Designing an antibody against a bacterial cold shock protein

The target was the cold shock protein of Arthrobacter globiformis, from a family of small proteins that bind single-stranded nucleic acids. The site was a face of beta strands with exposed aromatic rings, bordered by lysine-bearing loops.

Target sequence: MAQGTVKWFNAEKGFGFITPDDSDGDVFVHYSEIQTGGFKTLDENARVQFEIGQGAKGPQATGVTLV

The binder was an antibody Fv, made of heavy chain (HC) and light chain (LC) variable domains.

Starting sequences: VH: EVQLVESGGGLVQPGGSLRLSCAASGFTLSDYVINWVRQAPGKGLEWVGEIRHNAGIETTHYAESVKGRFTISRDDSKNSLYLQMNSLKTEDTAVYYCARELDFYDLWTGKVNIEAPWGQGTTVTVSS VL: DIVMTQTPLSLSVTPGQPASISCKSSQSLQYHPGFTLLNWVLQKPGQSPQRLIYEVSKRASGVPDRFSGSGSGTDFTLKISRVEAEDVGVYYCMQDRSGFTFGQGTKLEIK

Backbone model:
Amino acid sequence: MAQGTVKWFNAEKGFGFITPDDSDGDVFVHYSEIQTGGFKTLDENARVQFEIGQGAKGPQATGVTLV
Amino acid sequence: EVQLVESGGGLVQPGGSLRLSCAASGFTLSDYVINWVRQAPGKGLEWVGEIRHNAGIETTHYAESVKGRFTISRDDSKNSLYLQMNSLKTEDTAVYYCARELDFYDLWTGKVNIEAPWGQGTTVTVSS
Amino acid sequence: DIVMTQTPLSLSVTPGQPASISCKSSQSLQYHPGFTLLNWVLQKPGQSPQRLIYEVSKRASGVPDRFSGSGSGTDFTLKISRVEAEDVGVYYCMQDRSGFTFGQGTKLEIK
């Protein structure tokens, strides 16, 4: 379980990036991994909790929730 | 294998209606922005409209030339989308394609193939 | 709406010679650093369109390296270093920042 900060997320395109607290590299997030109710989007600078999971195409953020 | 297959084209009189279908395989349609694009005989490619993925926001947009007459919808259980065309005009005569946006993971990692999916098209003829 | 303007509308090229196509957009196609949503599409006679170039300059897998793209902001260019007979068709610049809007097309022919 990792924590990080949303770098940016584009709701129209359905993807964005999270900067993990303990990493220099950003992690890709697809809107389908966002576990909020209703609208599947993330605000810039929001604090999130997530796993680095194996997506269909490679590693990405999974199970993304707000902290 | 990613595929898109259009169907439902035909001959229709001005003022008539027609529904086109686009069946997707190899990916989940509701995860992507899907576009309808058309090409009139001897003309270039023209955007018709889009349906956006399920992010819980307003999901369809249309070219001004078809707004109010055409409606895009999606049936997730059949992994298919539809273009309902009403009040058809002779200038709507075209081959209609459905096309998927690029996958942004592939775009980010540089793994985009020439196969970026377009259907084979379905022909609509509006003539009296 | 983002308008795409393409020149020339027609090219007739001797095999082995270079070709160049210009495209201008009415708005910047960069929507975030590292993301400029400009593509080049080829429609060969009787075929569905196929994507040659994405992200301004990146060749889709399977596209020969004689095709190259360049540009930034609103001005873009497709170059073919040595035209071959199989390159005939209509070339479109296309933006996918907002919708799929296209230039008018450039018909490439062999003379």

Every structure and every verdict on binding here came from computation rather than experiment. Numbering is sequential along each chain. Antibody residues carry HC or LC, and residues without a prefix belong to the target.

At the start, the third HC loop and first LC loop covered Phe15, Phe17 and Phe28, while the second HC loop reached Tyr31 and Phe39. Each mutant was built on, and compared with, the best design so far, called the reference.

The first mutant combined HC Ser30Leu, HC Asn54Trp and LC Arg97Tyr. Both original HC residues had hydrogen-bonded through their backbones to Tyr31, and the arginine likewise to Lys13. Predicted binding was reduced. No reliable pose emerged, so the cause remained unclear.

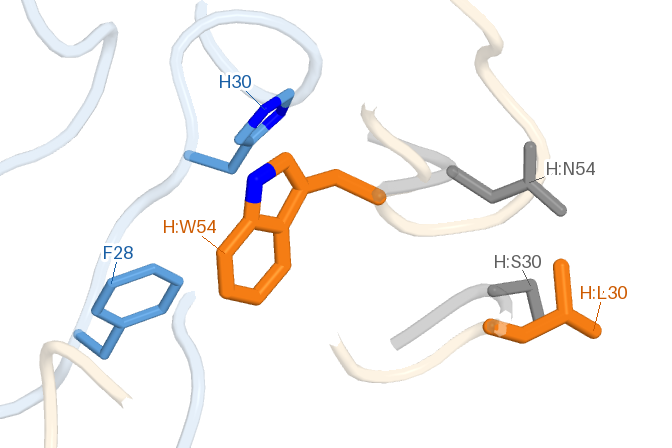
HC Asn54Trp and HC Ser30Leu are overlaid near Phe28 and His30, with old side chains gray, new ones orange and target residues blue. These views use one predicted model apiece and draw its polar contacts as dashes; a bond that most other predictions lack is treated as absent in the text.

Next came HC His53Phe and HC Tyr105Leu. The histidine had hydrogen-bonded to the backbone from Glu12 to Gly14, and the tyrosine had lain against Phe28 and Lys57 through Pro59. This mutant outperformed the start in silico by a wide margin and became the reference. The antibody shifted, with the leucine meeting His30 and the phenylalanine's backbone bonding to Tyr31. Giving up the old contacts may have allowed a better overall fit, though neither swap was tested alone.

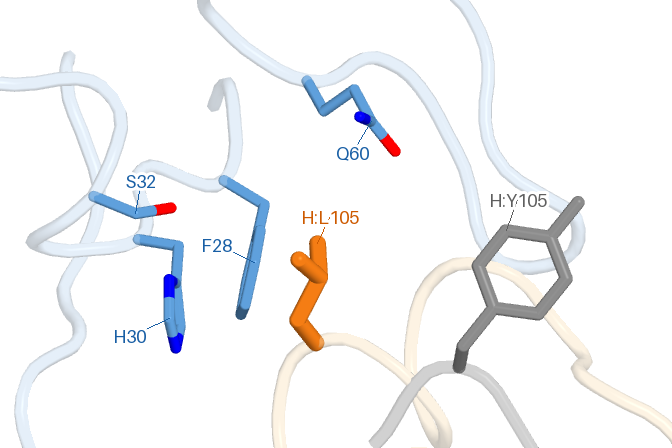
HC Tyr105Leu is overlaid beside Phe28, His30, Ser32 and Gln60.

HC Arg52Leu, HC Asn54Lys and LC Tyr31Leu followed. The arginine had bonded to the backbone of Ala11 and Glu12, the asparagine had touched Tyr31, Phe39 and Lys40, and the tyrosine Trp8, Asn10 and Phe15. The set was predicted to be deleterious. HC Lys54 formed a salt bridge with Glu12, but several hydrogen bonds disappeared and HC Ile57 left Phe39, which perhaps outweighed it.

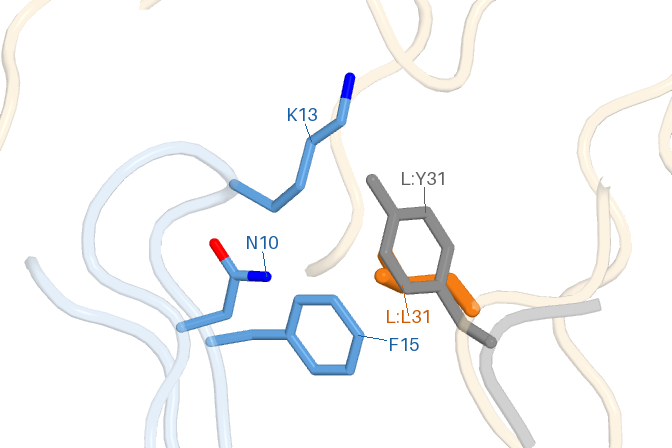
LC Tyr31Leu is overlaid near Asn10, Lys13 and Phe15.

Another mutant carried HC Trp108Phe, HC Thr109Trp and LC Gly99Tyr. HC Trp108 had nestled among Phe17, Phe28 and the stretch from Ala56 to Gln60, which the threonine only grazed, while the glycine's backbone bonded to Lys13. Predicted binding was sharply reduced, and the antibody could not be placed reliably. Shrinking a well-connected ring while enlarging its neighbor may have spoiled the loop's fit.

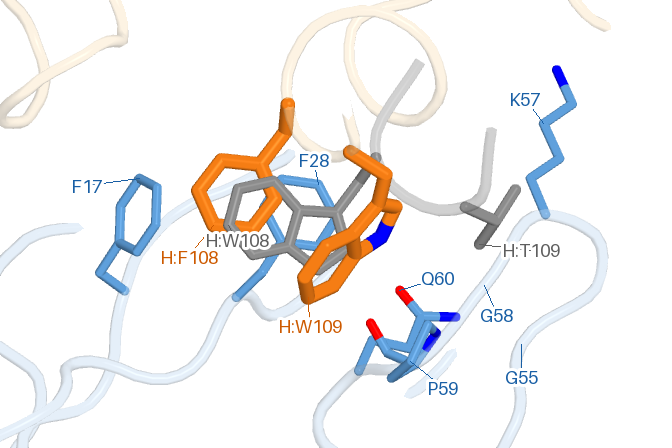
HC Trp108Phe and HC Thr109Trp appear with Phe17, Phe28 and Lys57 through Gln60.

In the second HC loop, HC Asn54Asp and HC Ala55Tyr changed two residues that had rested against Lys40. The pair was predicted to be strongly deleterious. A negative charge near a lysine can look attractive, but without a trustworthy pose its effect could not be separated from the tyrosine's bulk.

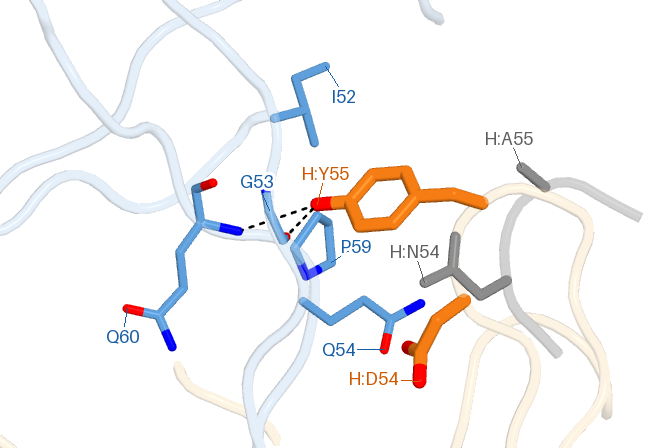
HC Ala55Tyr and HC Asn54Asp are overlaid near Ile52, Gln54, Pro59 and Gln60.

HC Phe104Tyr and HC Trp108Tyr exchanged one aromatic ring for another, the first against Lys13 and Phe15, the second against Phe17 and Phe28. The mutant underperformed badly in silico. Both tyrosines kept the old contacts, so local packing explained little, although a lost salt bridge between HC Glu101 and Lys13 may have contributed.

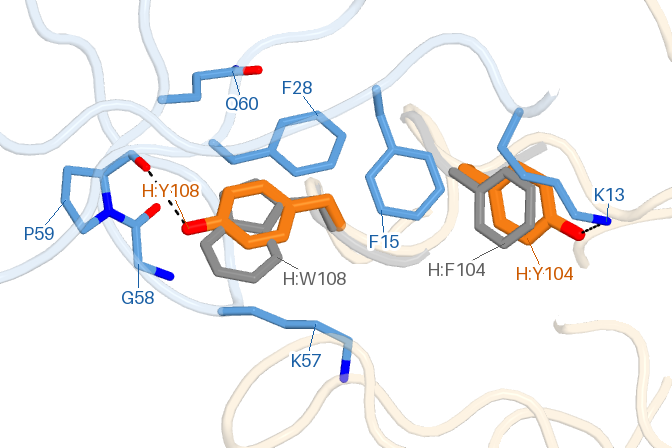
HC Trp108Tyr and HC Phe104Tyr appear with Lys13, Phe15, Phe28 and Lys57 through Gln60.

Then came HC Glu115Phe, LC Tyr31Leu and LC Gly99Pro. The glutamate had made no lasting contact, the tyrosine had touched Trp8, Asn10 and Phe15, and the glycine had bonded to Lys13. Predicted binding was reduced. The leucine kept only Phe15, and proline, which has no backbone amide hydrogen, merely brushed Lys13. Either loss could have mattered.

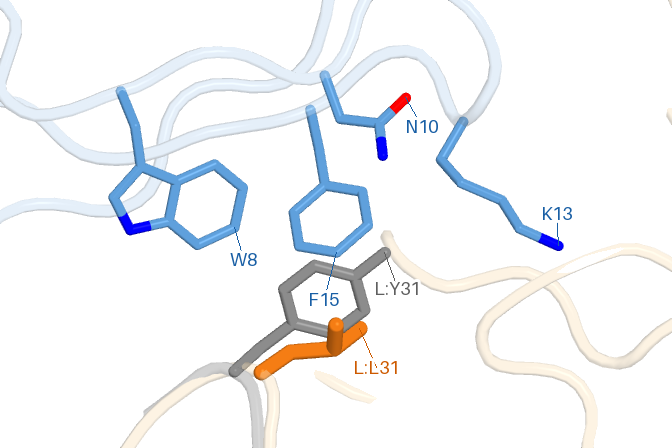
LC Tyr31Leu is shown with Trp8, Asn10, Lys13 and Phe15.

LC Tyr31Leu was also paired with HC Phe104Met, replacing two rings that had both leaned on Phe15. This combination was predicted to be neutral and was not kept. The leucine held Trp8 and Phe15, while the methionine covered Lys13, Phe15 and Phe28, suggesting that nonaromatic hydrophobic side chains could do similar work here.

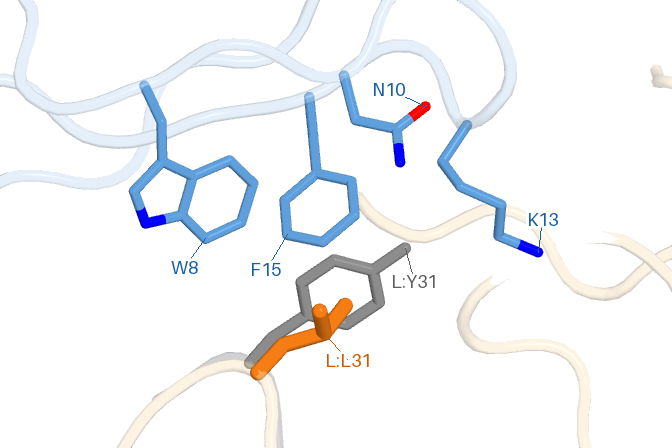
LC Tyr31Leu appears beside Trp8, Asn10, Lys13 and Phe15.

HC Glu101Gln, HC Trp108Gln and HC Thr109Leu altered the salt bridge partner of Lys13, the ring on Phe17 and Phe28, and its lightly engaged neighbor. Predicted binding was greatly reduced, with no dependable pose. Removing a charge pair and a broad nonpolar surface together was plausibly too costly.

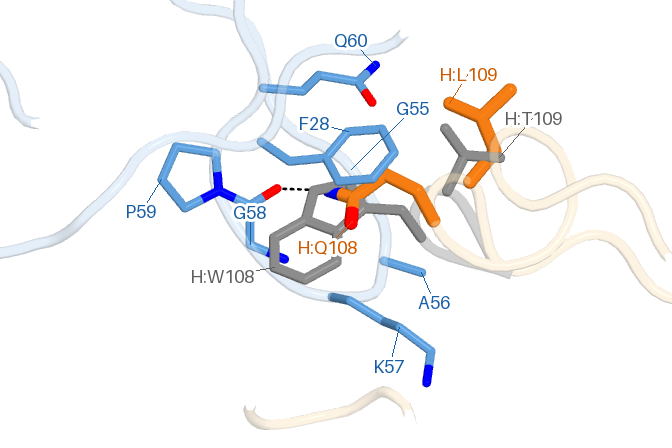
HC Trp108Gln and HC Thr109Leu are shown with Phe28 and Gly55 through Gln60.

The next swaps were HC Ala55Trp, HC Asp103Thr and LC His32Tyr, where the old residues had touched Lys40, grazed His30 and rested on Phe17, respectively. In silico, the mutant underperformed severely. Its placement was uncertain, though crowding was one possibility, since a large ring had again replaced HC Ala55.

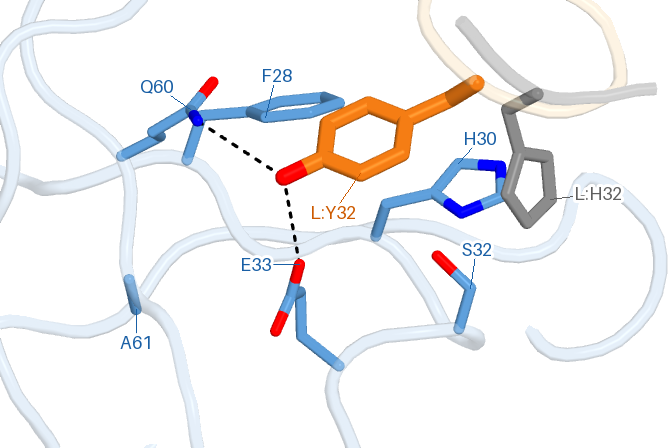
LC His32Tyr is overlaid near Phe28, His30, Ser32 and Gln60.

HC Trp108Thr came with LC Tyr31Ile and LC Glu55His. The two rings had covered much of the aromatic face, and the glutamate had formed a salt bridge with Lys57. These swaps were predicted to be highly deleterious. The antibody moved, and neither the threonine nor the histidine held a steady contact, consistent with losing the grip around Lys57.

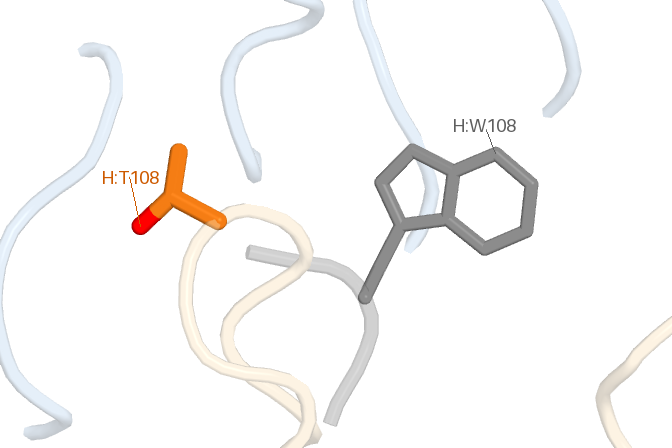
HC Trp108Thr is shown with the old binder laid onto the new pose.

HC Trp108Arg, LC Tyr31Val and LC Gly99Tyr changed the same two rings, plus the glycine bonded to Lys13. Predicted binding was steeply reduced. No convincing pose was found, but arginine would have brought positive charge near Lys57, a possible source of repulsion.

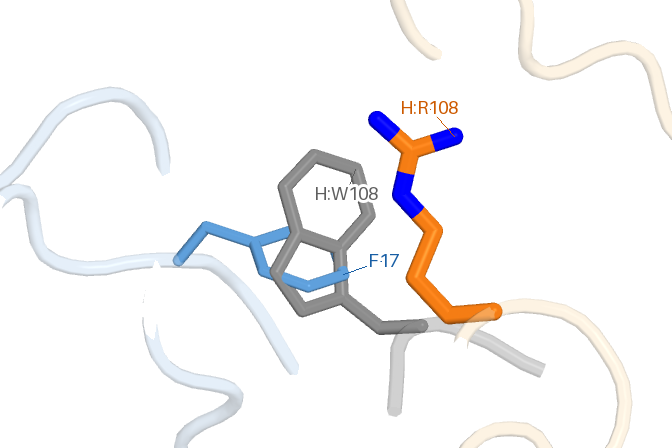
HC Trp108Arg is overlaid beside Phe17.

One mutant combined LC Gly34Ala, LC Lys58Arg and LC Arg97Val. The glycine's backbone had bonded to Lys57, the lysine had sat near that same positive residue, and the arginine had skimmed Asn10 and Lys13. Predicted binding was improved, making this the reference. The valine's backbone bonded to Lys13, while the other two positions behaved as before. Elsewhere, HC Asp103 bonded to His30 and HC Trp108 gained packing against Pro59. Removing positive charge near Lys13 may have helped, though the credit belonged to the set.

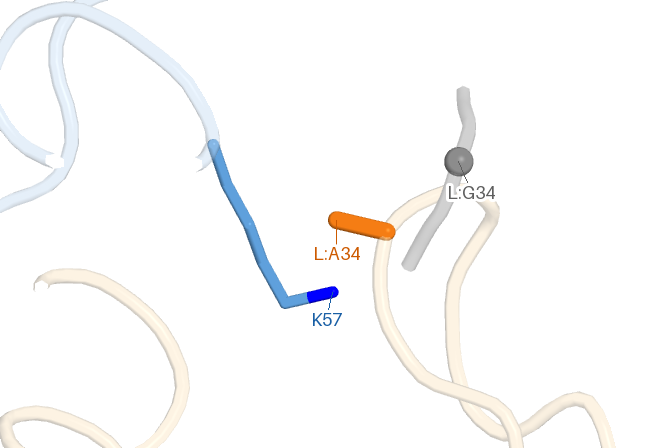
LC Gly34Ala is shown with Lys57.

On that background came HC Gly56Ala, HC Phe104Met and LC Ala34Leu. The glycine had brushed Phe39, the phenylalanine had covered Lys13, Phe15 and Phe28, and the alanine had bonded to Lys57. Predicted binding was essentially unchanged, and the reference stayed. Added packing on Phe39 and Lys57 perhaps offset the methionine's reaching only Phe15.

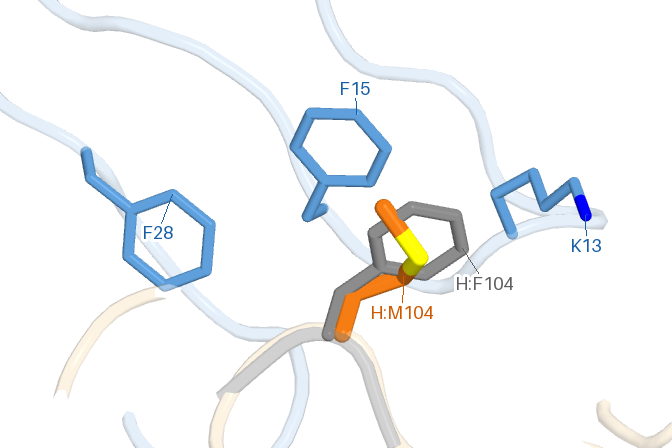
HC Phe104Met appears with Lys13, Phe15 and Phe28.

HC Thr109Ile, LC Phe35Arg and LC Val97Thr followed. The threonine had lightly touched Gly55, Ala56 and Gln60, the phenylalanine had sat among Phe15, Phe28 and Lys57, and the valine had bonded to Lys13. The mutant underperformed heavily in silico and had no reliable pose. Putting a positive charge in place of a ring beside Lys57 was a plausible cause.

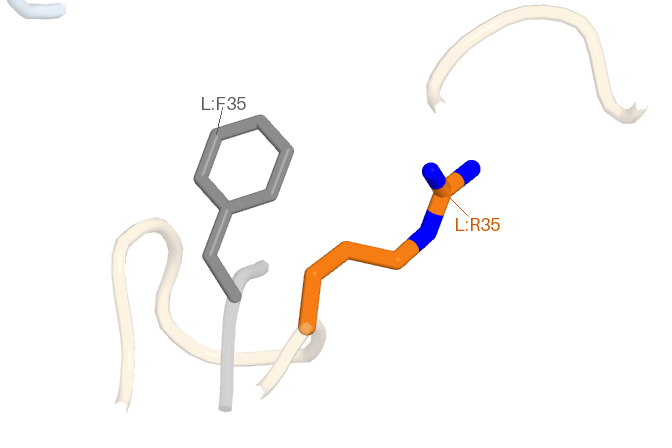
LC Phe35Arg is shown with the old binder laid onto the new pose.

HC Gly110Ser and LC Asp96Glu lengthened residues in faint contact with Ala56 and Lys13, respectively. Predicted binding was probably reduced. The glutamate gained a backbone bond to Lys13 while HC Ala55 left Lys40, a trade that offered no clear explanation.

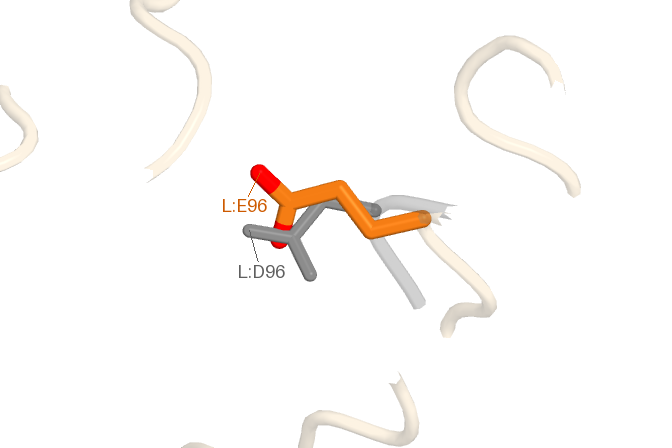
LC Asp96Glu is seen in close-up.

Next were HC Arg52Gln, HC Ile57Met and LC Asp96Gln, whose predecessors had bonded to Glu12, leaned on Phe39 and grazed Lys13. The set was predicted to be neutral and was dropped. The methionine kept Phe39, while HC Gln52 hardly reached Glu12. Less repulsion from Lys13 may have balanced the lost hydrogen bond.

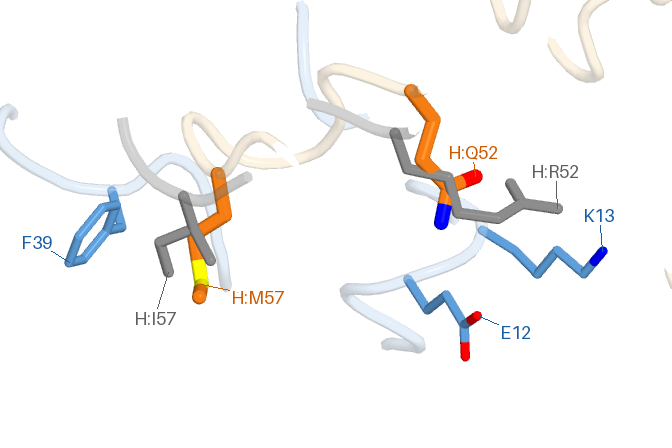
HC Arg52Gln and HC Ile57Met appear with Glu12, Lys13 and Phe39.

HC Phe104Ile and HC Leu105Phe moved a ring one place along the loop. The original phenylalanine had touched Lys13, Phe15 and Phe28, and the leucine His30. This pair was predicted to be strongly deleterious. The isoleucine lost Lys13, and although the new ring met His30, the hydrogen bonds from HC Asp103 to His30 and HC Trp108 to Pro59 vanished. The loop apparently needed a particular shape as well as hydrophobicity.

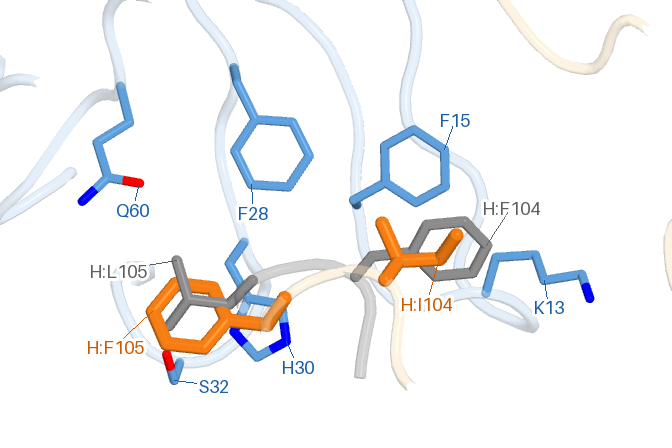
HC Phe104Ile and HC Leu105Phe are shown with Lys13, Phe15, Phe28 and His30.

HC Arg52Leu, HC Asn54Lys and LC Tyr31Leu then recurred. In this reference, the arginine bonded to Glu12 but lay near Lys13, the asparagine only skimmed Ala11 and Tyr31, and the tyrosine touched Asn10, Lys13 and Phe15. The mutant outperformed the reference in silico and replaced it. Both leucines preserved the packing, the lysine made no lasting contact, and Lys13 gained a salt bridge with HC Glu101 and a backbone bond from LC Asp96. These same swaps had reduced predicted binding earlier, perhaps because the asparagine then had more contacts to lose and HC Ile57 had slipped off Phe39.

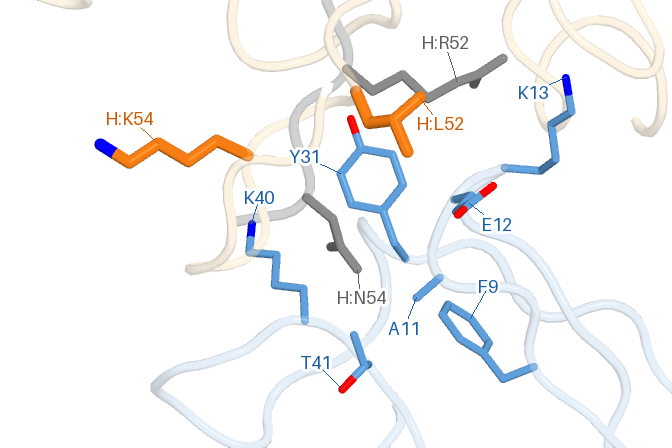
HC Asn54Lys and HC Arg52Leu appear with Ala11, Glu12, Lys13, Tyr31 and Lys40.

That mutant was the best overall, with a confidently modelled interface and greatly improved predicted binding over the start. It carried HC Arg52Leu, HC His53Phe, HC Asn54Lys and HC Tyr105Leu, along with LC Tyr31Leu, LC Gly34Ala, LC Lys58Arg and LC Arg97Val.

Final sequences: VH: EVQLVESGGGLVQPGGSLRLSCAASGFTLSDYVINWVRQAPGKGLEWVGEILFKAGIETTHYAESVKGRFTISRDDSKNSLYLQMNSLKTEDTAVYYCARELDFLDLWTGKVNIEAPWGQGTTVTVSS VL: DIVMTQTPLSLSVTPGQPASISCKSSQSLQLHPAFTLLNWVLQKPGQSPQRLIYEVSRRASGVPDRFSGSGSGTDFTLKISRVEAEDVGVYYCMQDVSGFTFGQGTKLEIK

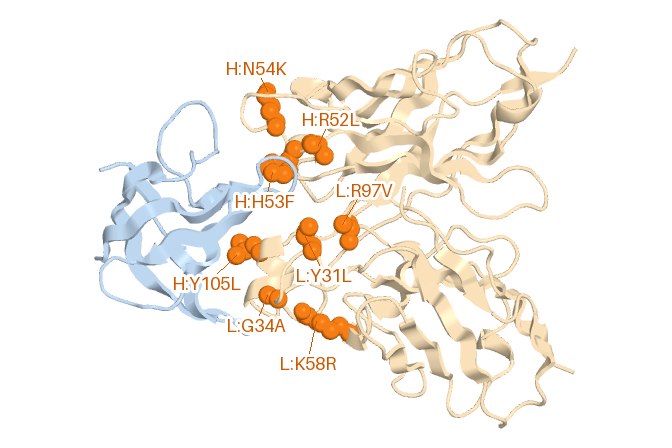
The whole final complex shows the target in pale blue and the binder in pale orange, with changed side chains as orange spheres.

So what did this target want? Swaps always came in groups, so lessons about single positions remained inferences. The predictions favored a hydrophobic cover over Phe15, Phe17 and Phe28, centered on HC Trp108, which also hydrogen-bonded to the backbone from Ala56 to Pro59. LC Phe35, LC His32, LC Leu31 and HC Phe104 completed that cover, with methionine apparently tolerated at the last position, while HC Leu105 and HC Asp103 met His30. Around the rim, the predictions favored acidic partners for the lysines, HC Glu101 for Lys13 and LC Glu55 for Lys57, and uncharged HC Leu52 and LC Val97 in place of arginines near Lys13.

They disfavored every mutant that replaced HC Trp108, even with another aromatic, and those with large rings replacing HC Ala55, bulkier residues replacing HC Thr109 or LC Gly99, or arginine replacing LC Phe35. At the rim, their preferences depended on context, so swaps predicted to be deleterious on one reference could be beneficial on another.